# Reading a Predicted Interface: A Minibinder Against an S4 Domain Protein

The target is an RNA-binding S4 domain-containing protein from Bacteroidota, and the binder is a 63-residue minibinder.

Target sequence: MNTFQDKFRVDKWLWCVRIFKTRSIATQACEQGKILLNDQPAKASRVVRENDIVSFRRQGLTRKYKVLALPKSRIGAKLLPDYMTELTDPAELEAYFARTKRVTIFRDPGTGRPTKRERRALDDFLDDI

Starting binder sequence: QPINLFEVIDYYRKYADPKRFREVLEKIKRYVLDNEDFDDDTFDAYFYIQLLLDKLDEEEANQ

Predicted starting complex, target first:
Amino acid sequence: MNTFQDKFRVDKWLWCVRIFKTRSIATQACEQGKILLNDQPAKASRVVRENDIVSFRRQGLTRKYKVLALPKSRIGAKLLPDYMTELTDPAELEAYFARTKRVTIFRDPGTGRPTKRERRALDDFLDDI
Amino acid sequence: QPINLFEVIDYYRKYADPKRFREVLEKIKRYVLDNEDFDDDTFDAYFYIQLLLDKLDEEEANQ
């Protein structure tokens, strides 16, 4: 009954859904013009609402997310699907992950095939988690 | 020596059958989502895992 509209800032939303590690970093990204809200540059205080489209560039890819909900505080990662949906083109996203992947635990790049020891290490990692 | 989540995923993508690969993806997804130290790399890993699971679902639907 006594519900009033909160003006939810875009920099807070970015921090709450873990796009940025800290509120200050999210604010700086907005002030540097790196954040688009519905395809328009958004300053940190710009109000975000459900169904808005937030986009930003990261390592040569424009990432896009639909706002599903407005969290009251920084959420745990398991709640992300409740607050956002990935809209980035799947082909572009896969290409992005392919070019940003690096650092292999395999020490013999000449073969390309992992050793028995390396395979054991991967299996051990999976057993530990 | 640190384990790179993208390397683990790529290894099983290349060498495991689809059923095993799905099991690995679901396990890593749970690990990433349950980890309190969630950073940019784990954020990206989560969405990469979802992309791959969606591709597996599409492949199953086309069989």

Every structure and every binding outcome described here was computed, not measured.

## The binder's leading loop and target Phe125

The first mutant carried Ile3→Pro, in the loop just ahead of helix 1. Against the running best, which was still the starting design, this substitution was predicted to leave a better binder. Ile3 had rested on the target's Phe125; Pro3 kept that contact and added Leu122. Elsewhere, binder Phe43 gave up its contact with target Leu80. Proline is nonpolar and stiffer than isoleucine, which may have suited a loop lying against a greasy surface. Pro3 was carried forward into the new running best.

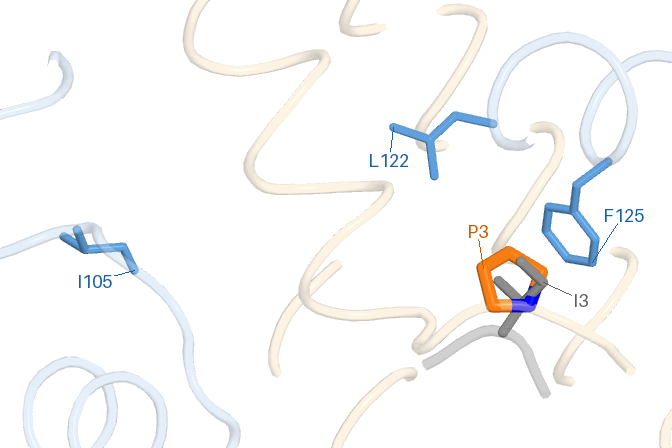
Ile3→Pro with target residues Ile105, Leu122 and Phe125; the old side chain is gray, the new one orange and the target's residues blue. Throughout, dashed lines are the polar contacts of just the one model drawn; some don't hold up in repeat predictions, and the text doesn't count them.

## Helix 3 beside Phe97, Pro90 and Glu94

The next mutant carried Leu51→Asp, on helix 3. Engagement of the target by the Leu51→Asp variant was predicted to have waned severely. Leu51 had lain against target Pro90, Glu94 and Phe97. With Asp51 the model gave no dependable placement at the interface, so there were no new contacts to read. A likely reason is that a charged side chain was a poor replacement for an oily one beside Pro90 and Phe97. Leu51 stayed.

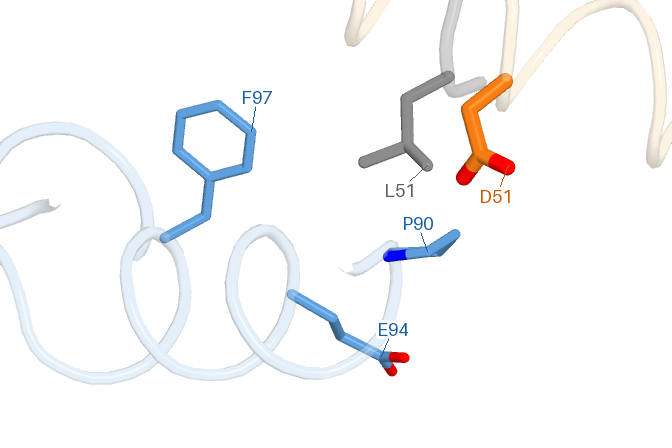
Leu51→Asp with target residues Pro90, Glu94 and Phe97.

Two substitutions on helix 3 came together next: Phe43→Tyr and Tyr48→Trp. With both in place, the binder was predicted to underperform the running best. Phe43 had touched target Ile19, Tyr65 and Met84. Tyr43 kept Met84, moved onto Arg18 and Leu80, and hydrogen-bonded to the backbone of Val17. Tyr48 had touched Phe97 and Val103; Trp48 kept Phe97 and exchanged Val103 for Glu94. Around them, the binder lost a salt bridge from Asp40 to Arg58, a hydrogen bond from Asp44 to Tyr96, and Leu51's contact with Glu94. Those polar losses may have outweighed the gains, but the pair could not show which substitution was responsible. Neither was kept.

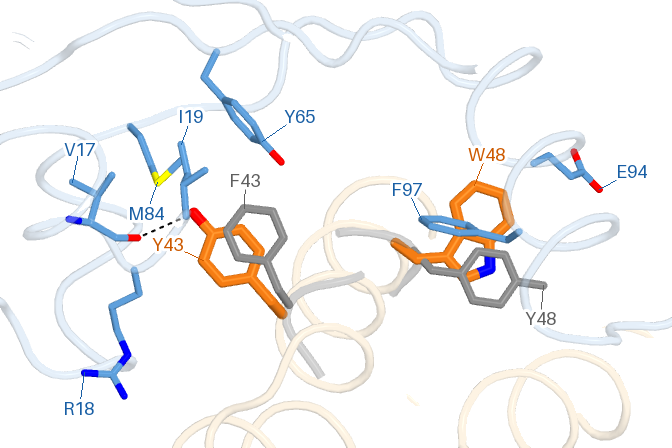
Phe43→Tyr and Tyr48→Trp with target residues Val17, Arg18, Ile19, Tyr65, Met84, Glu94 and Phe97.

## Helix 1 near Thr104, helix 3 near Tyr65

The following mutant combined Asp10→Trp on helix 1 with Phe47→Leu on helix 3. Against the running best, the pair was predicted to leave a poorer binder. Asp10 had hydrogen-bonded to target Thr104; Trp10 lay instead against Ala98 and Val103. Phe47 had covered Tyr65, Met84 and Glu86, and the smaller Leu47 held on only to Glu86. There were compensations nearby: Asn4 hydrogen-bonded to the backbone of Arg102, and Glu7 to both the side chain and the backbone of Thr104. The lost contacts at the two sites may together have cost more than these additions, though their shares were not separable. Asp10 and Phe47 were retained.

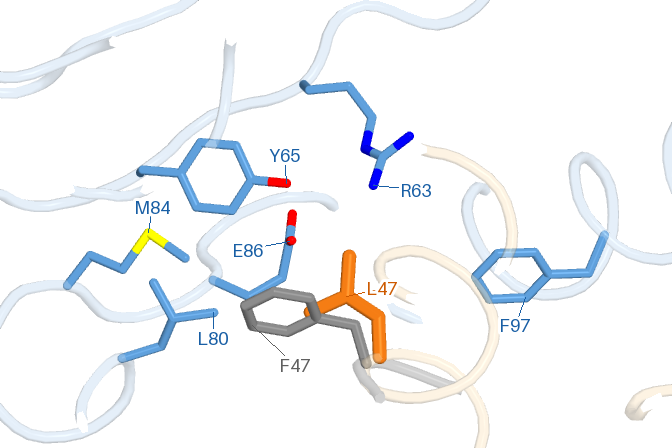
Phe47→Leu with target residues Arg63, Tyr65, Leu80, Met84, Glu86 and Phe97.

Another mutant paired Pro2→Glu in the leading loop with Glu7→Val on helix 1. Engagement of the target by this variant was predicted to have persisted, about unchanged. Pro2 had touched Phe125, and Glu2 held nothing steadily. Glu7 had made no lasting contact in this model, while Val7 only grazed Thr104. One weak contact went and another came, which fits a result near level. The running best kept Pro2 and Glu7.

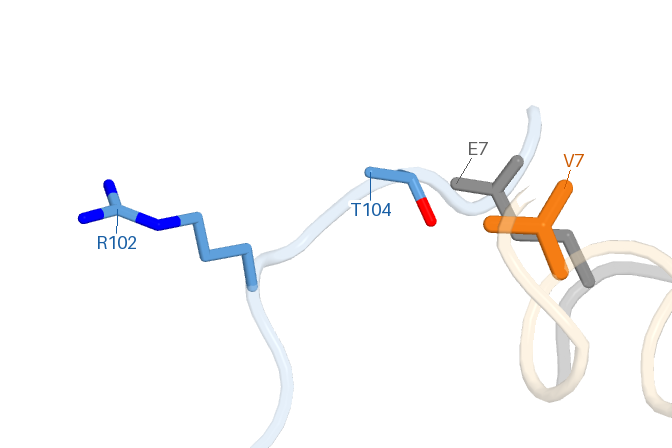
Glu7→Val with target residues Arg102 and Thr104.

Next came Tyr31→Phe on helix 2 together with Leu51→Arg on helix 3. With both in place, the binder was predicted to underperform the running best by a wide margin. Tyr31 had rested on target Phe125 and Ile129, and Leu51 on Pro90, Glu94 and Phe97. Neither new side chain could be placed reliably. Arginine could in principle have paired with Glu94, yet it fared no better than aspartate had at the same site. This suggests that position 51 needed a nonpolar side chain more than a particular charge, although the effect of Tyr31→Phe was not isolated. Both original residues stayed.

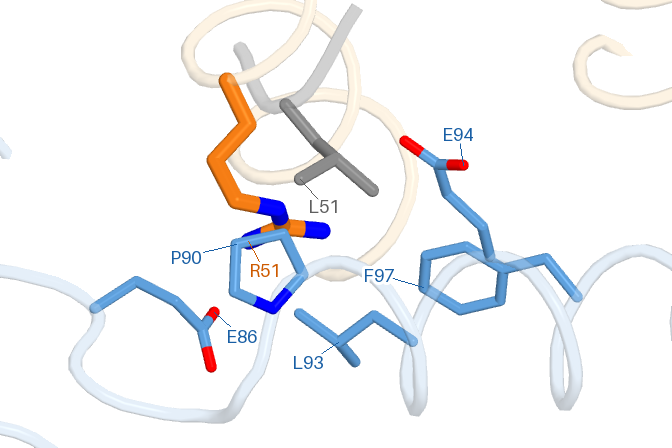
Leu51→Arg with target residues Glu86, Pro90, Leu93, Glu94 and Phe97.

## Position 5 on helix 1, facing Phe125

The next mutant carried Leu5→Gln, at the start of helix 1. Against the running best, this substitution was predicted to leave a binder of about the same quality. Leu5 had lain against target Phe125, and Gln5 kept only a marginal touch there. Neighbors picked up contacts: Pro3 with Ala121, Val8 with Leu126, and Tyr11 with Phe106. These may have made up for the weakened one. Without a clear gain, Leu5 remained in the running best.

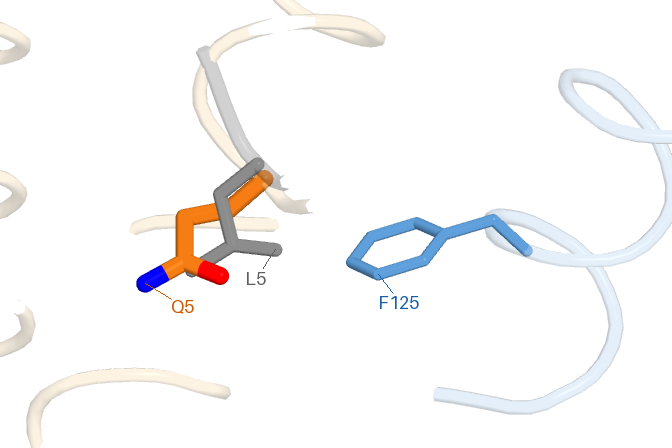
Leu5→Gln with target residue Phe125.

Position 5 changed again in a mutant with Leu5→Asp and Tyr15→Ser, both on helix 1. Engagement of the target by this variant was predicted to have waned severely. Asp5 lost Phe125, and Ser15 lost the contact Tyr15 had made with Pro114. Binder Asp44 also lost its salt bridge and packing with Lys101, while Lys27 gained Leu126 and Phe43 gained Leu80. Two small or charged side chains had replaced larger ones that covered nonpolar target residues, a plausible cause of the drop, but the pair left their individual costs unknown. Neither substitution was carried forward.

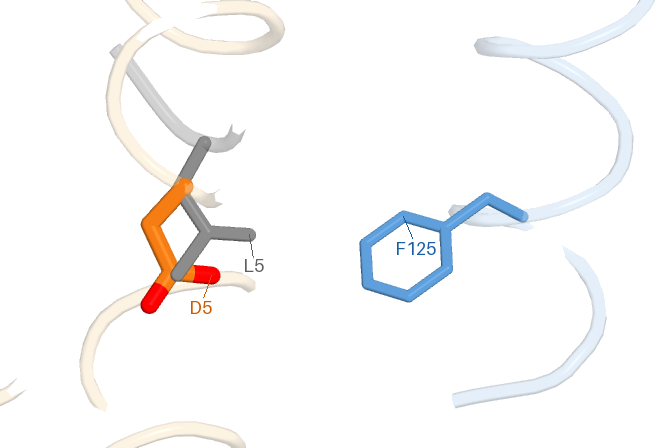
Leu5→Asp with target residue Phe125.

## Helix 3 again: Phe97, Tyr96 and the arginines

Tyr48→Trp, seen earlier alongside Phe43→Tyr, was then tried alone. With Tyr48→Trp in place, the binder was predicted to underperform the running best. Trp48 kept Phe97 but lost Val103, and Asp44 again lost its hydrogen bond to Tyr96. New contacts, from Glu7 to the backbone of Thr104 and from Phe43 to Leu80, did not rescue it. Tryptophan's extra bulk may have disturbed its surroundings. The single mutant showed that this substitution was unfavorable by itself, while leaving Phe43→Tyr unresolved. Tyr48 stayed.

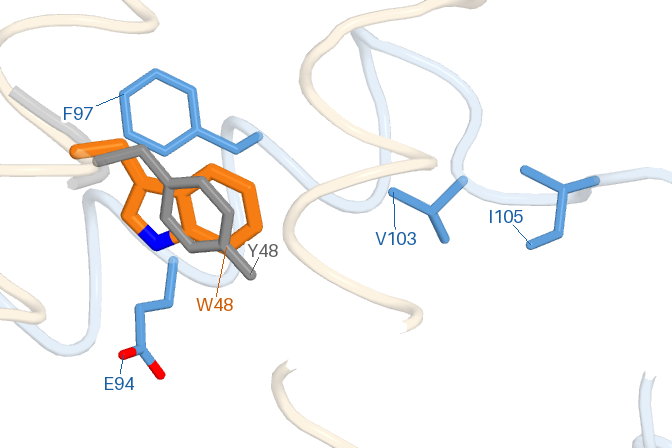
Tyr48→Trp with target residues Glu94, Phe97, Val103 and Ile105.

The next mutant carried Asp44→Glu, also on helix 3. Against the running best, this substitution was predicted to leave a better binder. Asp44 had formed salt bridges with target Arg63 and Lys101 and a hydrogen bond to Tyr96. Glu44 paired with Arg58 and Arg63 instead, kept the bond to Tyr96, and still lay against Tyr96, Phe97 and Lys101. Phe43 also regained Leu80. Glutamate has the same charge on a longer side chain, which may have helped it engage both arginines. Glu44 joined Pro3 in the running best.

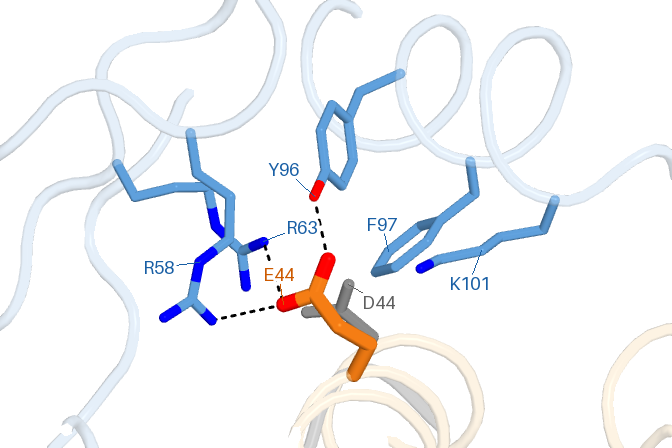
Asp44→Glu with target residues Arg58, Arg63, Tyr96, Phe97 and Lys101.

## Helix 1 and the Tyr65 surface

Leu5→Ile returned to the start of helix 1. Engagement of the target by the Leu5→Ile variant was predicted to have waned. Ile5 held no steady contact with Phe125, and Tyr15 lost a hydrogen bond to the backbone of Gly112. Isoleucine is as oily as leucine, so greasiness alone cannot account for the result; the different shape of the side chain may have mattered. Leu5 was kept.

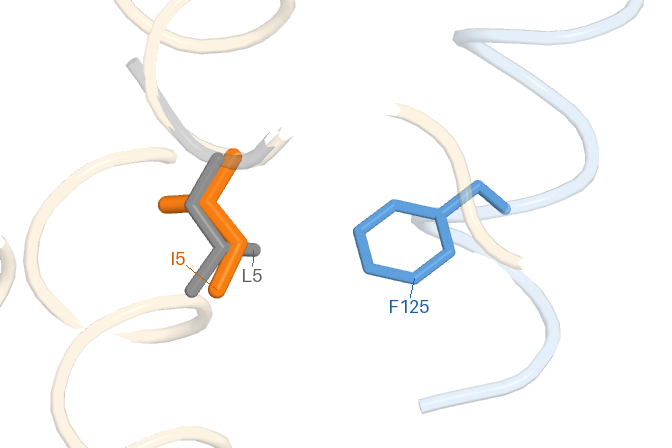
Leu5→Ile with target residue Phe125.

The next mutant joined Glu7→Gln on helix 1 with Phe47→Ser on helix 3. With both in place, the binder was predicted to roughly match the running best. Gln7 kept Ile105, added Val103 and Thr104, and hydrogen-bonded to Thr104. Ser47 gave up Phe47's packing against Tyr65 and Met84 but hydrogen-bonded to Arg63 and Glu86. Glu44 lost its salt bridge with Arg58. The new polar contacts may have offset the lost packing, though the pair hid each substitution's own effect. Neither was adopted.

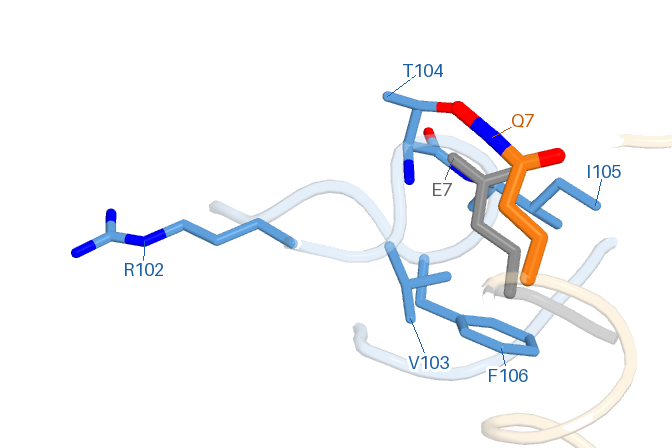
Glu7→Gln with target residues Arg102, Val103, Thr104, Ile105 and Phe106.

Leu5→Ile then reappeared with Phe47→Tyr. Against the running best, the pair was predicted to leave a much poorer binder. Ile5 again lost Phe125, while Tyr47 touched the same Tyr65, Met84 and Glu86 as Phe47 had. Pro3 gained Leu122 and Tyr11 gained Phe106. Because Leu5→Ile alone had done less damage, adding Phe47→Tyr appeared to make matters worse, but the listed contacts do not explain why. Leu5 and Phe47 both stayed.

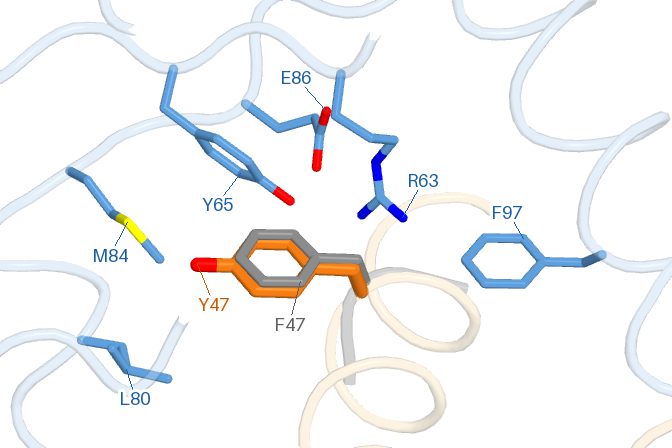
Phe47→Tyr with target residues Arg63, Tyr65, Leu80, Met84, Glu86 and Phe97.

## The far end of helix 3 and the middle of helix 1

Another pair on helix 3 followed: Asp41→Tyr and Leu52→Gln. Engagement of the target by this variant was predicted to have intensified. Asp41 had formed a salt bridge with Lys101, and Tyr41 held nothing steadily. Leu52 had been idle, whereas Gln52 hydrogen-bonded to Glu94. That new polar contact is the visible gain, but the substitutions were never separated, so neither can claim the credit. Both were carried forward.

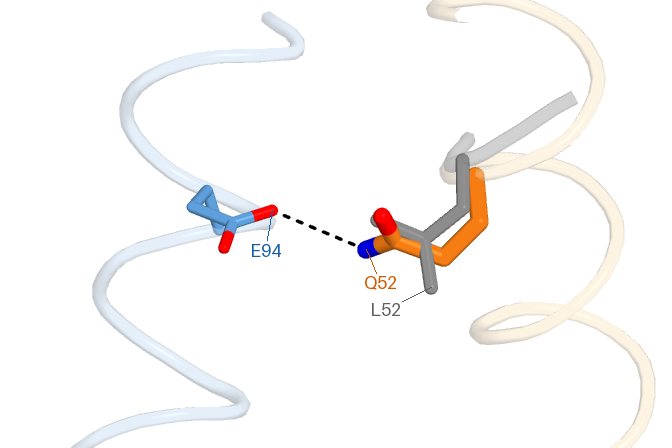
Leu52→Gln with target residue Glu94.

Glu7→Val came back, this time with Ile28→Leu on helix 2. With both in place, the binder was predicted to roughly match the running best. Glu7 had touched Ile105 and Phe106; Val7 touched Val103 instead. Leu28 kept Leu126 and added Phe125, while Val8 lost Leu122. These modest exchanges may simply have balanced. The running best was left as it stood.

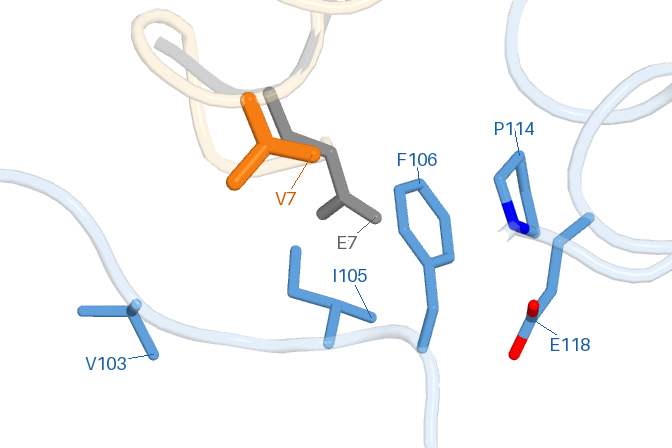
Glu7→Val with target residues Val103, Ile105, Phe106, Pro114 and Glu118.

## Position 44 and the arginine pair

The last mutant carried Glu44→Lys, on helix 3. Against the running best, this substitution was predicted to leave a far poorer binder. Glu44 had bridged Arg58 and Arg63, hydrogen-bonded to Tyr96 and lain against Phe97. Lys44 had no dependable placement. Putting a positive charge where a negative one had faced two arginines probably replaced attraction with repulsion. Glu44 stayed.

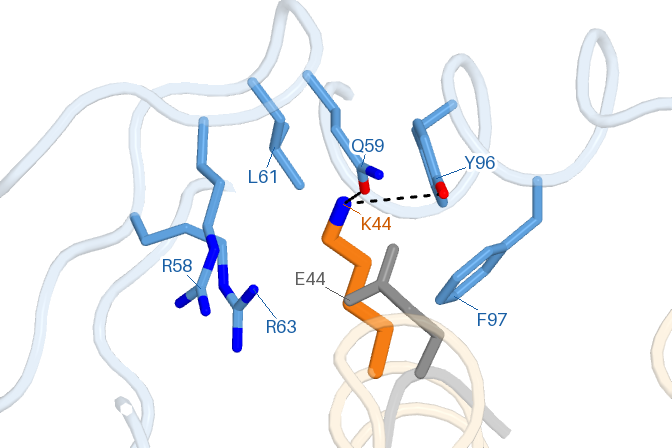
Glu44→Lys with target residues Arg58, Gln59, Leu61, Arg63, Tyr96 and Phe97.

The overall best was therefore the design carrying Ile3→Pro, Asp44→Glu, Asp41→Tyr and Leu52→Gln, predicted to be a far better binder than the starting design.

Final binder sequence: QPPNLFEVIDYYRKYADPKRFREVLEKIKRYVLDNEDFDDYTFEAYFYIQLQLDKLDEEEANQ

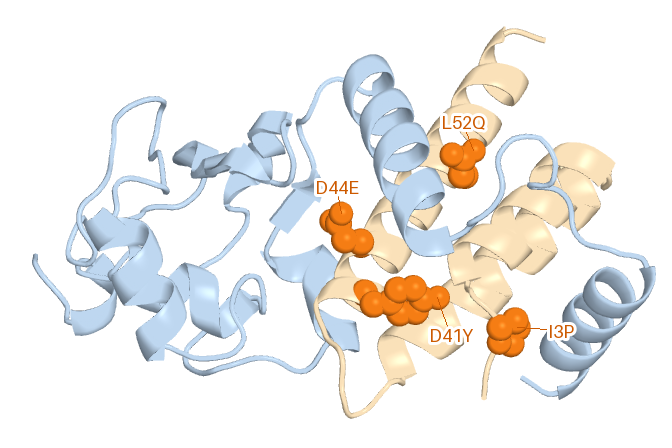
The whole final complex, with the target pale blue, the binder pale orange and the side chains that differ from the start shown as orange spheres.

## What this target wants from a binder

The predictions favor a binder whose helix 3 combines oily and acidic side chains. Position 51 should stay nonpolar against Pro90 and Phe97: aspartate alone failed badly, as did arginine in a pair. Position 44 should be acidic, with glutamate favored over aspartate and lysine avoided opposite Arg58 and Arg63. Tyrosine is favored over tryptophan at position 48, beside Phe97.

On the Phe125 side, proline is favored at position 3 and leucine is a sound choice at position 5. Glutamine was tolerated there, isoleucine was not, and aspartate did badly alongside a second change.

Other lessons are looser. Position 7 seems forgiving, since valine and glutamine both appeared in pairs that held level. Phe47 is a reasonable default, but its packing may not be essential: serine was tolerated in one pair, while leucine and tyrosine appeared in poorer ones. Phe43 is best kept until its tyrosine variant is tested alone. Gln52 and Tyr41 are favored as a pair, with their separate contributions unknown.